The target is a GPW/gp25 family protein from Actinomycetes, or possibly one domain of it. The site is a largely hydrophobic surface where helices meet a strand, with charged residues around its rim. The starting design is a 63-residue minibinder that faces it with its first and third helices. All structures and binding outcomes here come from computation, not measurement.

Target sequence: MDLASGAMLLRQSVWIILVTEPGERLMRPDFGCGLRRFLSAPNTPGTRAAIARAVEDALSVWEPRITLSAVDVSPGVDPTLAVITVSYTHVRDGSAADLRIAVPVGTARTTGV

Starting binder sequence: MKEIIEFIMSKVKKYAGGNEKIIKIGKKMLEKLAEKYKNSEDFEEKSFSIVMMVKALADKLNQ

Co-folded model of the target and the binder:
Amino acid sequence: MDLASGAMLLRQSVWIILVTEPGERLMRPDFGCGLRRFLSAPNTPGTRAAIARAVEDALSVWEPRITLSAVDVSPGVDPTLAVITVSYTHVRDGSAADLRIAVPVGTARTTGV
Amino acid sequence: MKEIIEFIMSKVKKYAGGNEKIIKIGKKMLEKLAEKYKNSEDFEEKSFSIVMMVKALADKLNQ
Repeated sequence: MDLASGAMLLRQSVWIILVTEPGERLMRPDFGCGLRRFLSAPNTPGTRAAIARAVEDALSVWEPRITLSAVDVSPGVDPTLAVITVSYTHVRDGSAADLRIAVPVGTARTTGV
Repeated sequence: MKEIIEFIMSKVKKYAGGNEKIIKIGKKMLEKLAEKYKNSEDFEEKSFSIVMMVKALADKLNQ
């Protein structure tokens, strides 16, 4: 491992959990966050709250090396995007980090006619 | 950035279900994104949407 590898590996682990759908891992069918279900949901405060809860639940189960400081889900500049910001600290050394992911929402209606 | 690209492409290929056209679309979107965003944090943020859009497209075409 190189100088940045510990923090980068933890960041990658958080990212992987968020982008993985349950059922993708044969040996761990519960692993993941399940963000795909929001693709057809409207970009409303209710949808964004549901996304935040899904992120919180997944990380609490699958990444015990972090403590979540905040999960914020805000509408993007593009209203078809919900931007997730996960703020966390590494449990062992208290170092803080954040990670942002843009999730498309409401995509099923715009091009499907 | 290279590591993110490889991971995203593996997801694109998985979600495309072997559909070569969908894989090409995802690859082009990822290449354009990588040229637009030089730092890995912005690229990381935006690249996930490509995976989800590929999944949505594959779901529509596989129905």

Each variant is made from the best design so far, called the template, and compared with it. Substitutions are always in the binder, while names such as W15 mean target residues unless marked as the binder's.

## Variant 1

Does A to G at position 56 enhance binding to the target?

Prediction: No, binding is about the same. Neither residue makes steady target contact from this spot in helix 3, so removing the methyl group probably costs the interface little. The starting design remains the template.

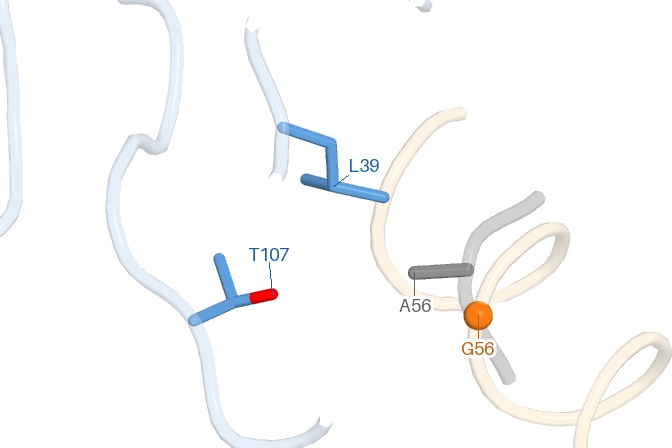
A to G at position 56 with target L39 and T107, showing the old side chain in gray, the new in orange and target residues in blue. In every panel, a dashed line is a polar contact in that particular model; the text follows the consensus of the predictions, so the two can differ.

## Variant 2

Are K to L at position 11, E to D at 44 and E to K at 45 tolerated without loss of affinity?

Prediction: Yes, affinity is essentially unchanged. In helix 1, position 11 trades a salt bridge with E24 for packing on W15. In helix 3, the shorter acid at 44 keeps its R11 salt bridge but leaves W15 and L99, while position 45 loses its R100 salt bridge and reaches V83. The pose shifts, and gains may offset losses. The template stays.

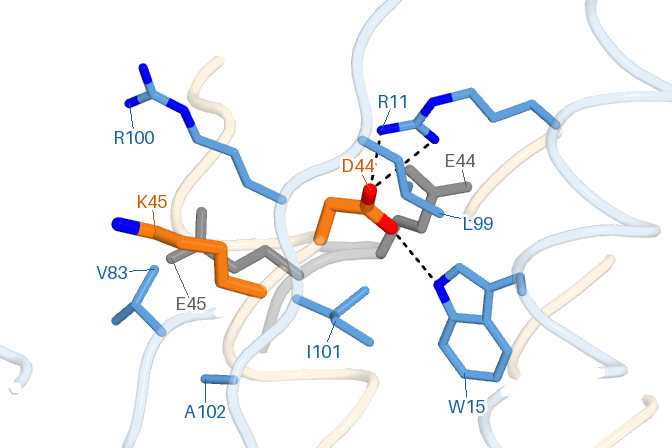
E to K at position 45 and E to D at 44, with target residues including R11, V83 and R100.

## Variant 3

Does M to Y at position 52 compromise binding relative to the template?

Prediction: No, it roughly matches it. Methionine in helix 3 rests against R36, L39 and P104. Tyrosine exchanges P104 for L35 and hydrogen-bonds to E21 and the L18 backbone. Those bonds may only repay the cost of taking polar groups out of water. The substitution is not kept.

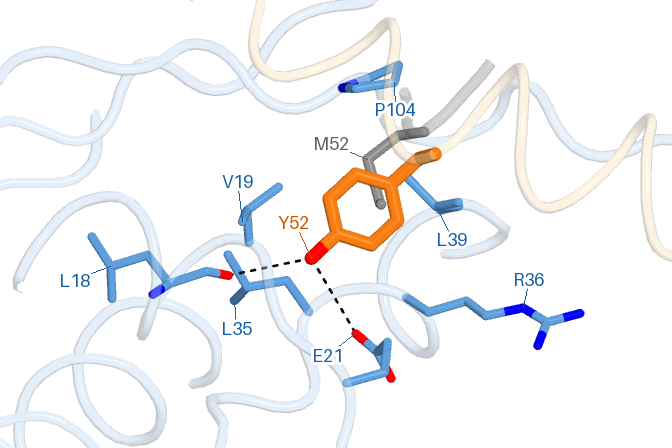
M to Y at position 52, with target residues including L18, E21, L35 and P104.

## Variant 4

Is the variant with E to S at position 45 better, worse or the same as the template?

Prediction: Better. This helix 3 position gives up its R100 salt bridge and I101 contact, but still lies against R100 and keeps its backbone hydrogen bond with A102. The pose shifts, and binder K11 leaves E24 for W15 and I16. A small side chain may let the helix settle more comfortably beside the target strand. This becomes the template.

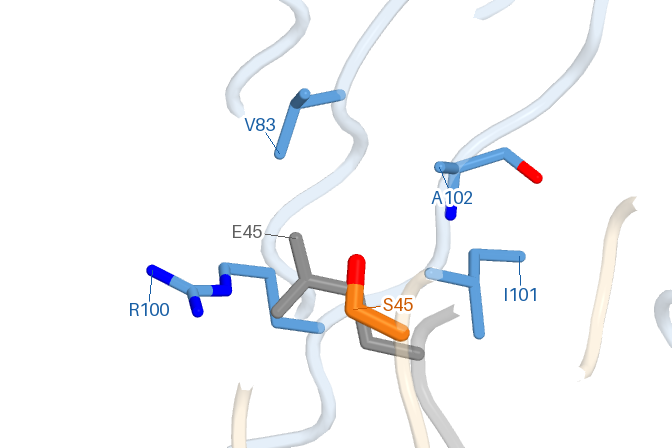
E to S at position 45, with target V83, R100, I101 and A102.

## Variant 5

Is the effect on affinity of S to E at position 10, M to Y at 52 and A to I at 56 positive, negative or null?

Prediction: Strongly negative. In the template, position 10 in helix 1 has no steady contact, methionine 52 meets L35, L39 and V103, and alanine 56 grazes R36. The variant has no reliable pose. Enlarging residues one turn apart might crowd the interface, but no single cause can be identified. The template stays.

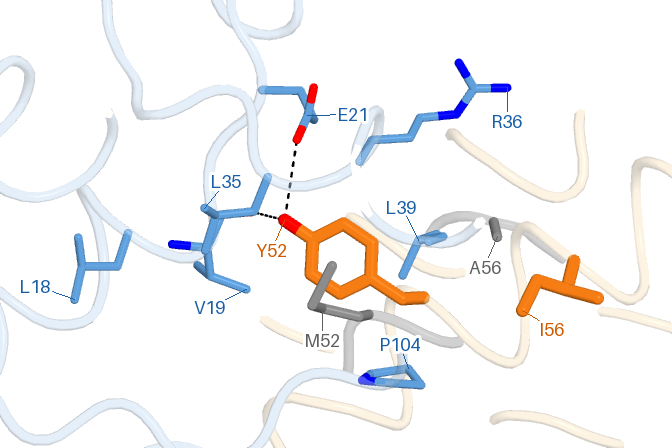
M to Y at position 52 and A to I at 56, with target residues including L35, R36 and L39.

## Variant 6

Do I to V at position 8, F to H at 48 and A to V at 56 enhance binding?

Prediction: No, they greatly reduce it. Isoleucine 8 in helix 1 leans on W15, and phenylalanine 48 in helix 3 nestles among W15, L18, V19, L35, I101 and V103, while position 56 is peripheral. No trustworthy pose emerges. Polar histidine in such oily surroundings is a plausible cause, though it is not tested alone. The variant is dropped.

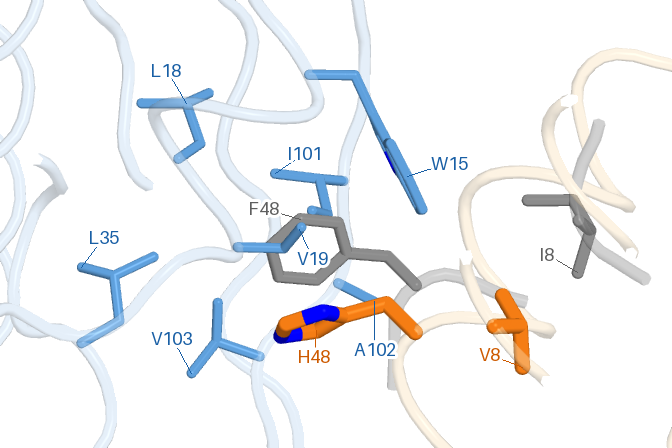
F to H at position 48 and I to V at 8, with target residues including W15, V19 and I101.

## Variant 7

Are D to N at position 42, M to Y at 52 and D to E at 59 tolerated without loss of affinity?

Prediction: No, much affinity is lost. The template has salt bridges from loop position 42 to R100 and from helix 3 position 59 to R36, with position 52 on the hydrophobic patch. Neutral asparagine cannot form the first bridge, which may matter, but the variant's pose is too uncertain to tell. The template stays.

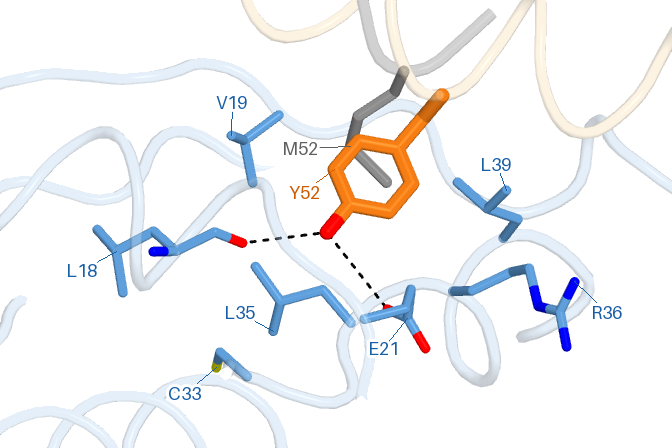
M to Y at position 52, with target residues including L35, R36 and L39.

## Variant 8

Do K to V at position 11, V to L at 51 and A to W at 56 compromise binding?

Prediction: Yes, they compromise it. Position 11 keeps W15 but loses I16. In helix 3, leucine 51 adds V19 to its W15 contact, and tryptophan 56 lies against R36 and L39. The added bulk may fit poorly, or lysine's reach may be missed. None of these is carried forward.

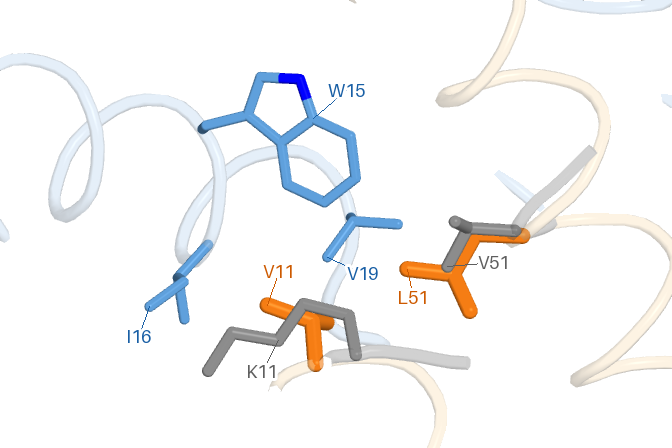
K to V at position 11 and V to L at 51, with target W15, I16 and V19.

## Variant 9

Is the variant with V to G at position 51, A to I at 56 and D to E at 59 better, worse or the same?

Prediction: Better. All lie in helix 3, and the pose shifts. Position 51 now only brushes W15, while isoleucine 56 gains hydrophobic contact with L39 and P104. Glutamate 59 keeps the R36 salt bridge, though it nears the like-charged E24. Binder S45 now hydrogen-bonds to the backbone of R100 instead of A102. Shrinking one residue while enlarging another may reseat the helix, but credit belongs to the set, which becomes the template.

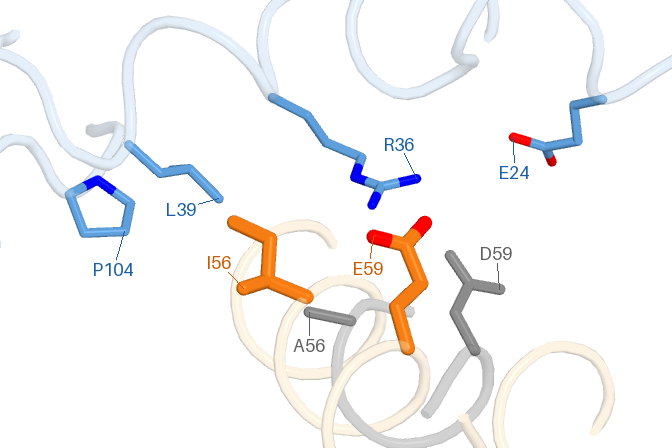
D to E at position 59 and A to I at 56, with target E24, R36, L39 and P104.

## Variant 10

Is the effect of D to E at position 42, S to D at 45 and E to L at 59 positive, negative or null?

Prediction: Strongly negative. In the template, positions 42 and 45 engage R100, and 59 pairs with R36. The variant finds no dependable pose. Leucine cannot form a salt bridge, and aspartate is a poor replacement for a hydroxyl that donates a hydrogen bond, so either could contribute. The template stays.

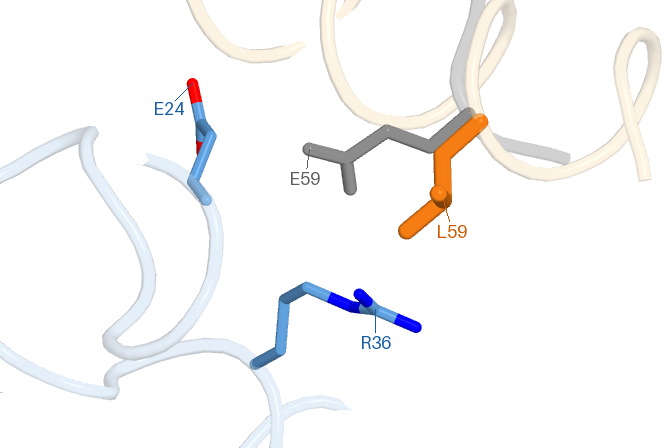
E to L at position 59, with the variant laid onto the earlier design's pose beside target E24 and R36.

## Variant 11

Do S to Y at position 45, G to M at 51 and M to V at 52 enhance binding?

Prediction: No, they sharply reduce it. Tyrosine 45 spreads over V83 and R100 through A102, and methionine 51 reaches V19. Position 52 abandons V19, I101 and V103 for L39. The binder adopts a different pose, suggesting that this redistribution of bulk along helix 3 spoils the earlier fit. The variant is dropped.

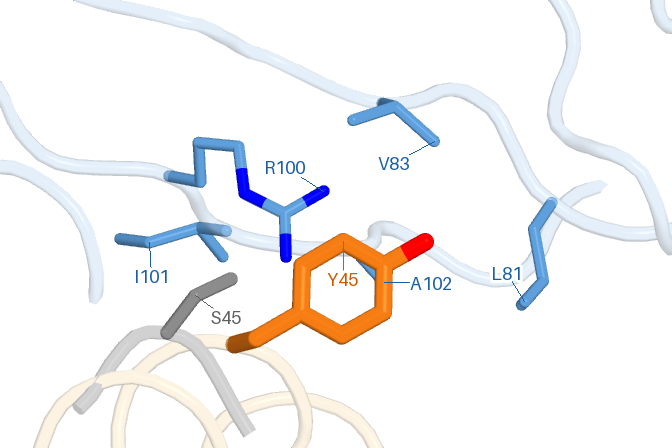
S to Y at position 45, with target L81, V83, R100, I101 and A102.

## Variant 12

Are K to E at position 32, S to V at 45 and K to A at 46 tolerated without loss of affinity?

Prediction: No, affinity falls steeply. Position 32 in helix 2 stays clear of the target, and 46 in helix 3 gains only a faint touch on A102. Valine 45 lies along R100 through A102 and makes a backbone hydrogen bond with A102, but loses serine's bond to R100. Binder E44 also stops packing against R11. The missing hydroxyl may matter, though it is not isolated. The template stays.

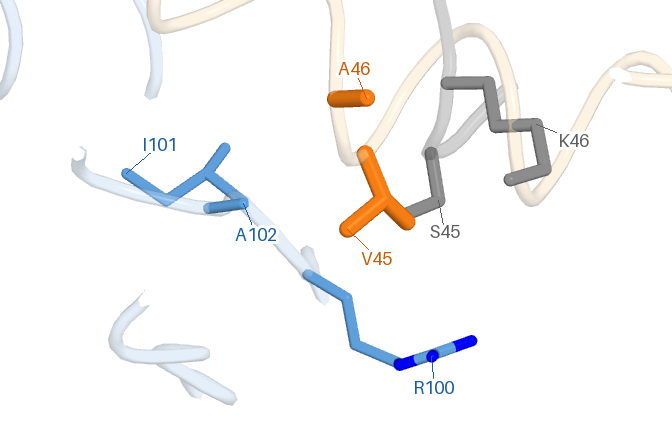
S to V at position 45 and K to A at 46, with target R100, I101 and A102.

## Variant 13

Do K to E at position 21, K to P at 38 and M to Y at 52 compromise binding?

Prediction: No, they improve it. Positions 21 in helix 2 and 38 in a loop make no steady target contact before or after. Tyrosine 52 keeps methionine's contacts with V19, I101 and V103 and adds P104. The ring, neutral in variant 3 and present in the much weaker variants 5 and 7, may suit the shifted pose, although the remote changes could also help. This becomes the template.

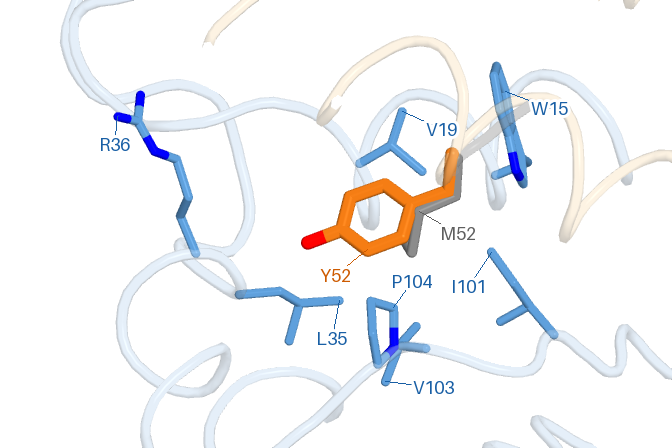
M to Y at position 52, with target residues including V19, I101, V103 and P104.

## Variant 14

Is the variant with F to Q at position 7, S to V at 49 and M to L at 53 better, worse or the same?

Prediction: Much worse. In the template, phenylalanine 7 in helix 1 covers Q12, W15 and I16. In helix 3, serine 49 hydrogen-bonds to the A102 backbone and methionine 53 skims L81. The variant cannot be placed with confidence, perhaps because it loses both an aromatic ring and a hydroxyl. It is not kept.

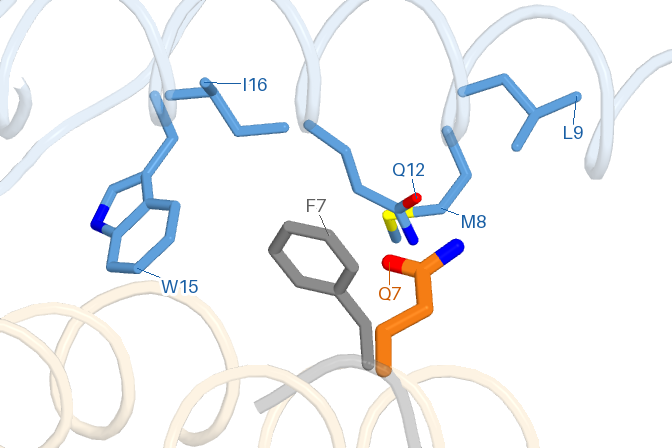
F to Q at position 7, with the variant laid onto the earlier design's pose near target Q12, W15 and I16.

## Variant 15

Is the effect of K to R at position 11, F to E at 48 and Q to E at 63 positive, negative or null?

Prediction: Strongly negative. Lysine 11 lies on W15 and I16, phenylalanine 48 now sits among R11, Q12, W15 and L99, and the terminal position 63 has no steady contact. The variant yields no credible pose. Replacing a central ring with a charge, which is costly to bury, is the likeliest explanation. The template stays.

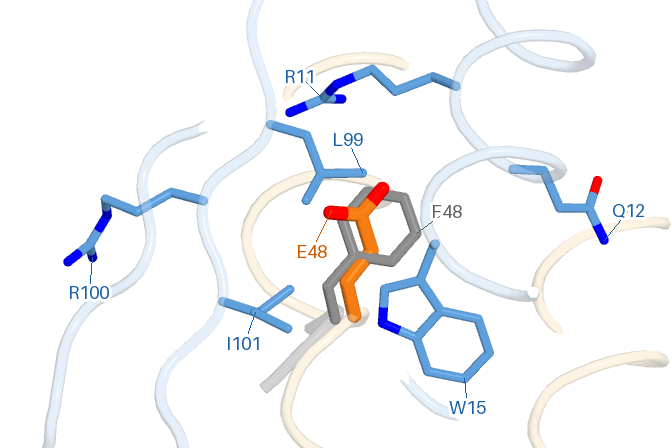
F to E at position 48, with target residues including R11, Q12, W15 and L99.

## Variant 16

Does K to F at position 11 enhance binding?

Prediction: No, it reduces binding. Phenylalanine keeps W15 and I16 and adds V19, but its neighbors adjust. Binder Y15 leaves target W15 to hydrogen-bond with E24, and binder F48 loses Q12. A rigid ring may disturb packing that flexible lysine accommodates. Lysine is retained.

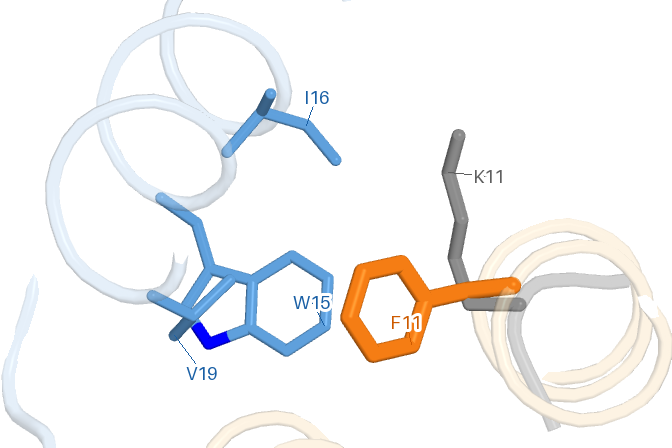
K to F at position 11, with target W15, I16 and V19.

## Variant 17

Are E to K at position 6, K to E at 13 and S to A at 47 tolerated without loss of affinity?

Prediction: Yes, and affinity even improves. Positions 6 and 13 in helix 1 and 47 in helix 3 have no steady target contact in either form, so contacts do not explain the gain. Alanine favors helices and might steady the binder's fold. This becomes the template.

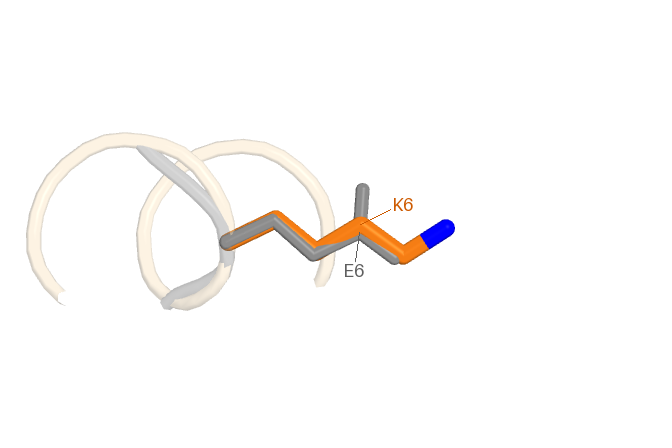
E to K at position 6, with no target residue near enough to be drawn.

## Variant 18

Do K to T at position 11, F to M at 48 and M to S at 53 compromise binding?

Prediction: Yes, severely. Threonine 11 still meets W15 and I16, and methionine 48 keeps R11, W15 and L99 but loses Q12. Position 53, by now resting on P104, hardly reaches it as serine, and binder I56 loses P104 too. Thinner hydrophobic coverage along helix 3 may be responsible. The template stays.

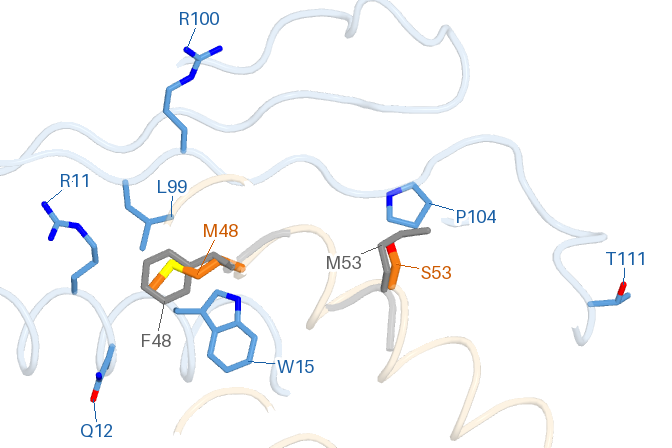
F to M at position 48 and M to S at 53, with target residues including Q12, W15, L99 and P104.

## What the target favors

The best design is variant 17, which also carries the substitutions from variants 4, 9 and 13. It is predicted to bind far better than the starting design, with a confidently modelled interface.

Final binder sequence: MKEIIKFIMSKVEKYAGGNEEIIKIGKKMLEKLAEKYPNSEDFESKAFSIGYMVKILAEKLNQ

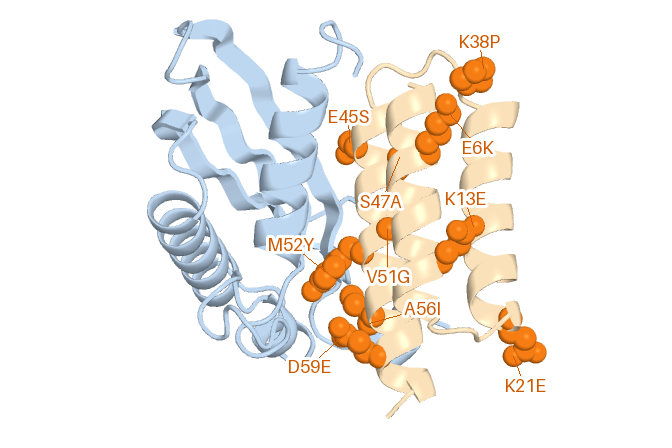
The whole final complex, with the target pale blue, the binder pale orange and side chains that differ from the start as orange spheres.

The predictions favor a binder that surrounds target W15, using aromatic rings at positions 7, 15 and 48, isoleucine at 8 and the long, flexible lysine at 11. Further along helix 3, they favor tyrosine at 52, methionine at 53 and isoleucine at 56, which together cover target V19, L39, I101, V103 and P104, with glycine at 51 leaving room. Small hydroxyl side chains at 45 and 49 suit the backbone of target R100 and A102. At the rim, acids at 44 and 59 pair with target R11 and R36, and lysine 55 with target E24.

The predictions argue against a ring at position 11. They also caution against replacing phenylalanine 7 or 48, exchanging either serine for something larger, or removing the acid at 59, although this evidence comes from combined substitutions. Extra contacts or salt bridges do not by themselves improve predicted binding, and a side chain's value can depend on its neighbors and the pose.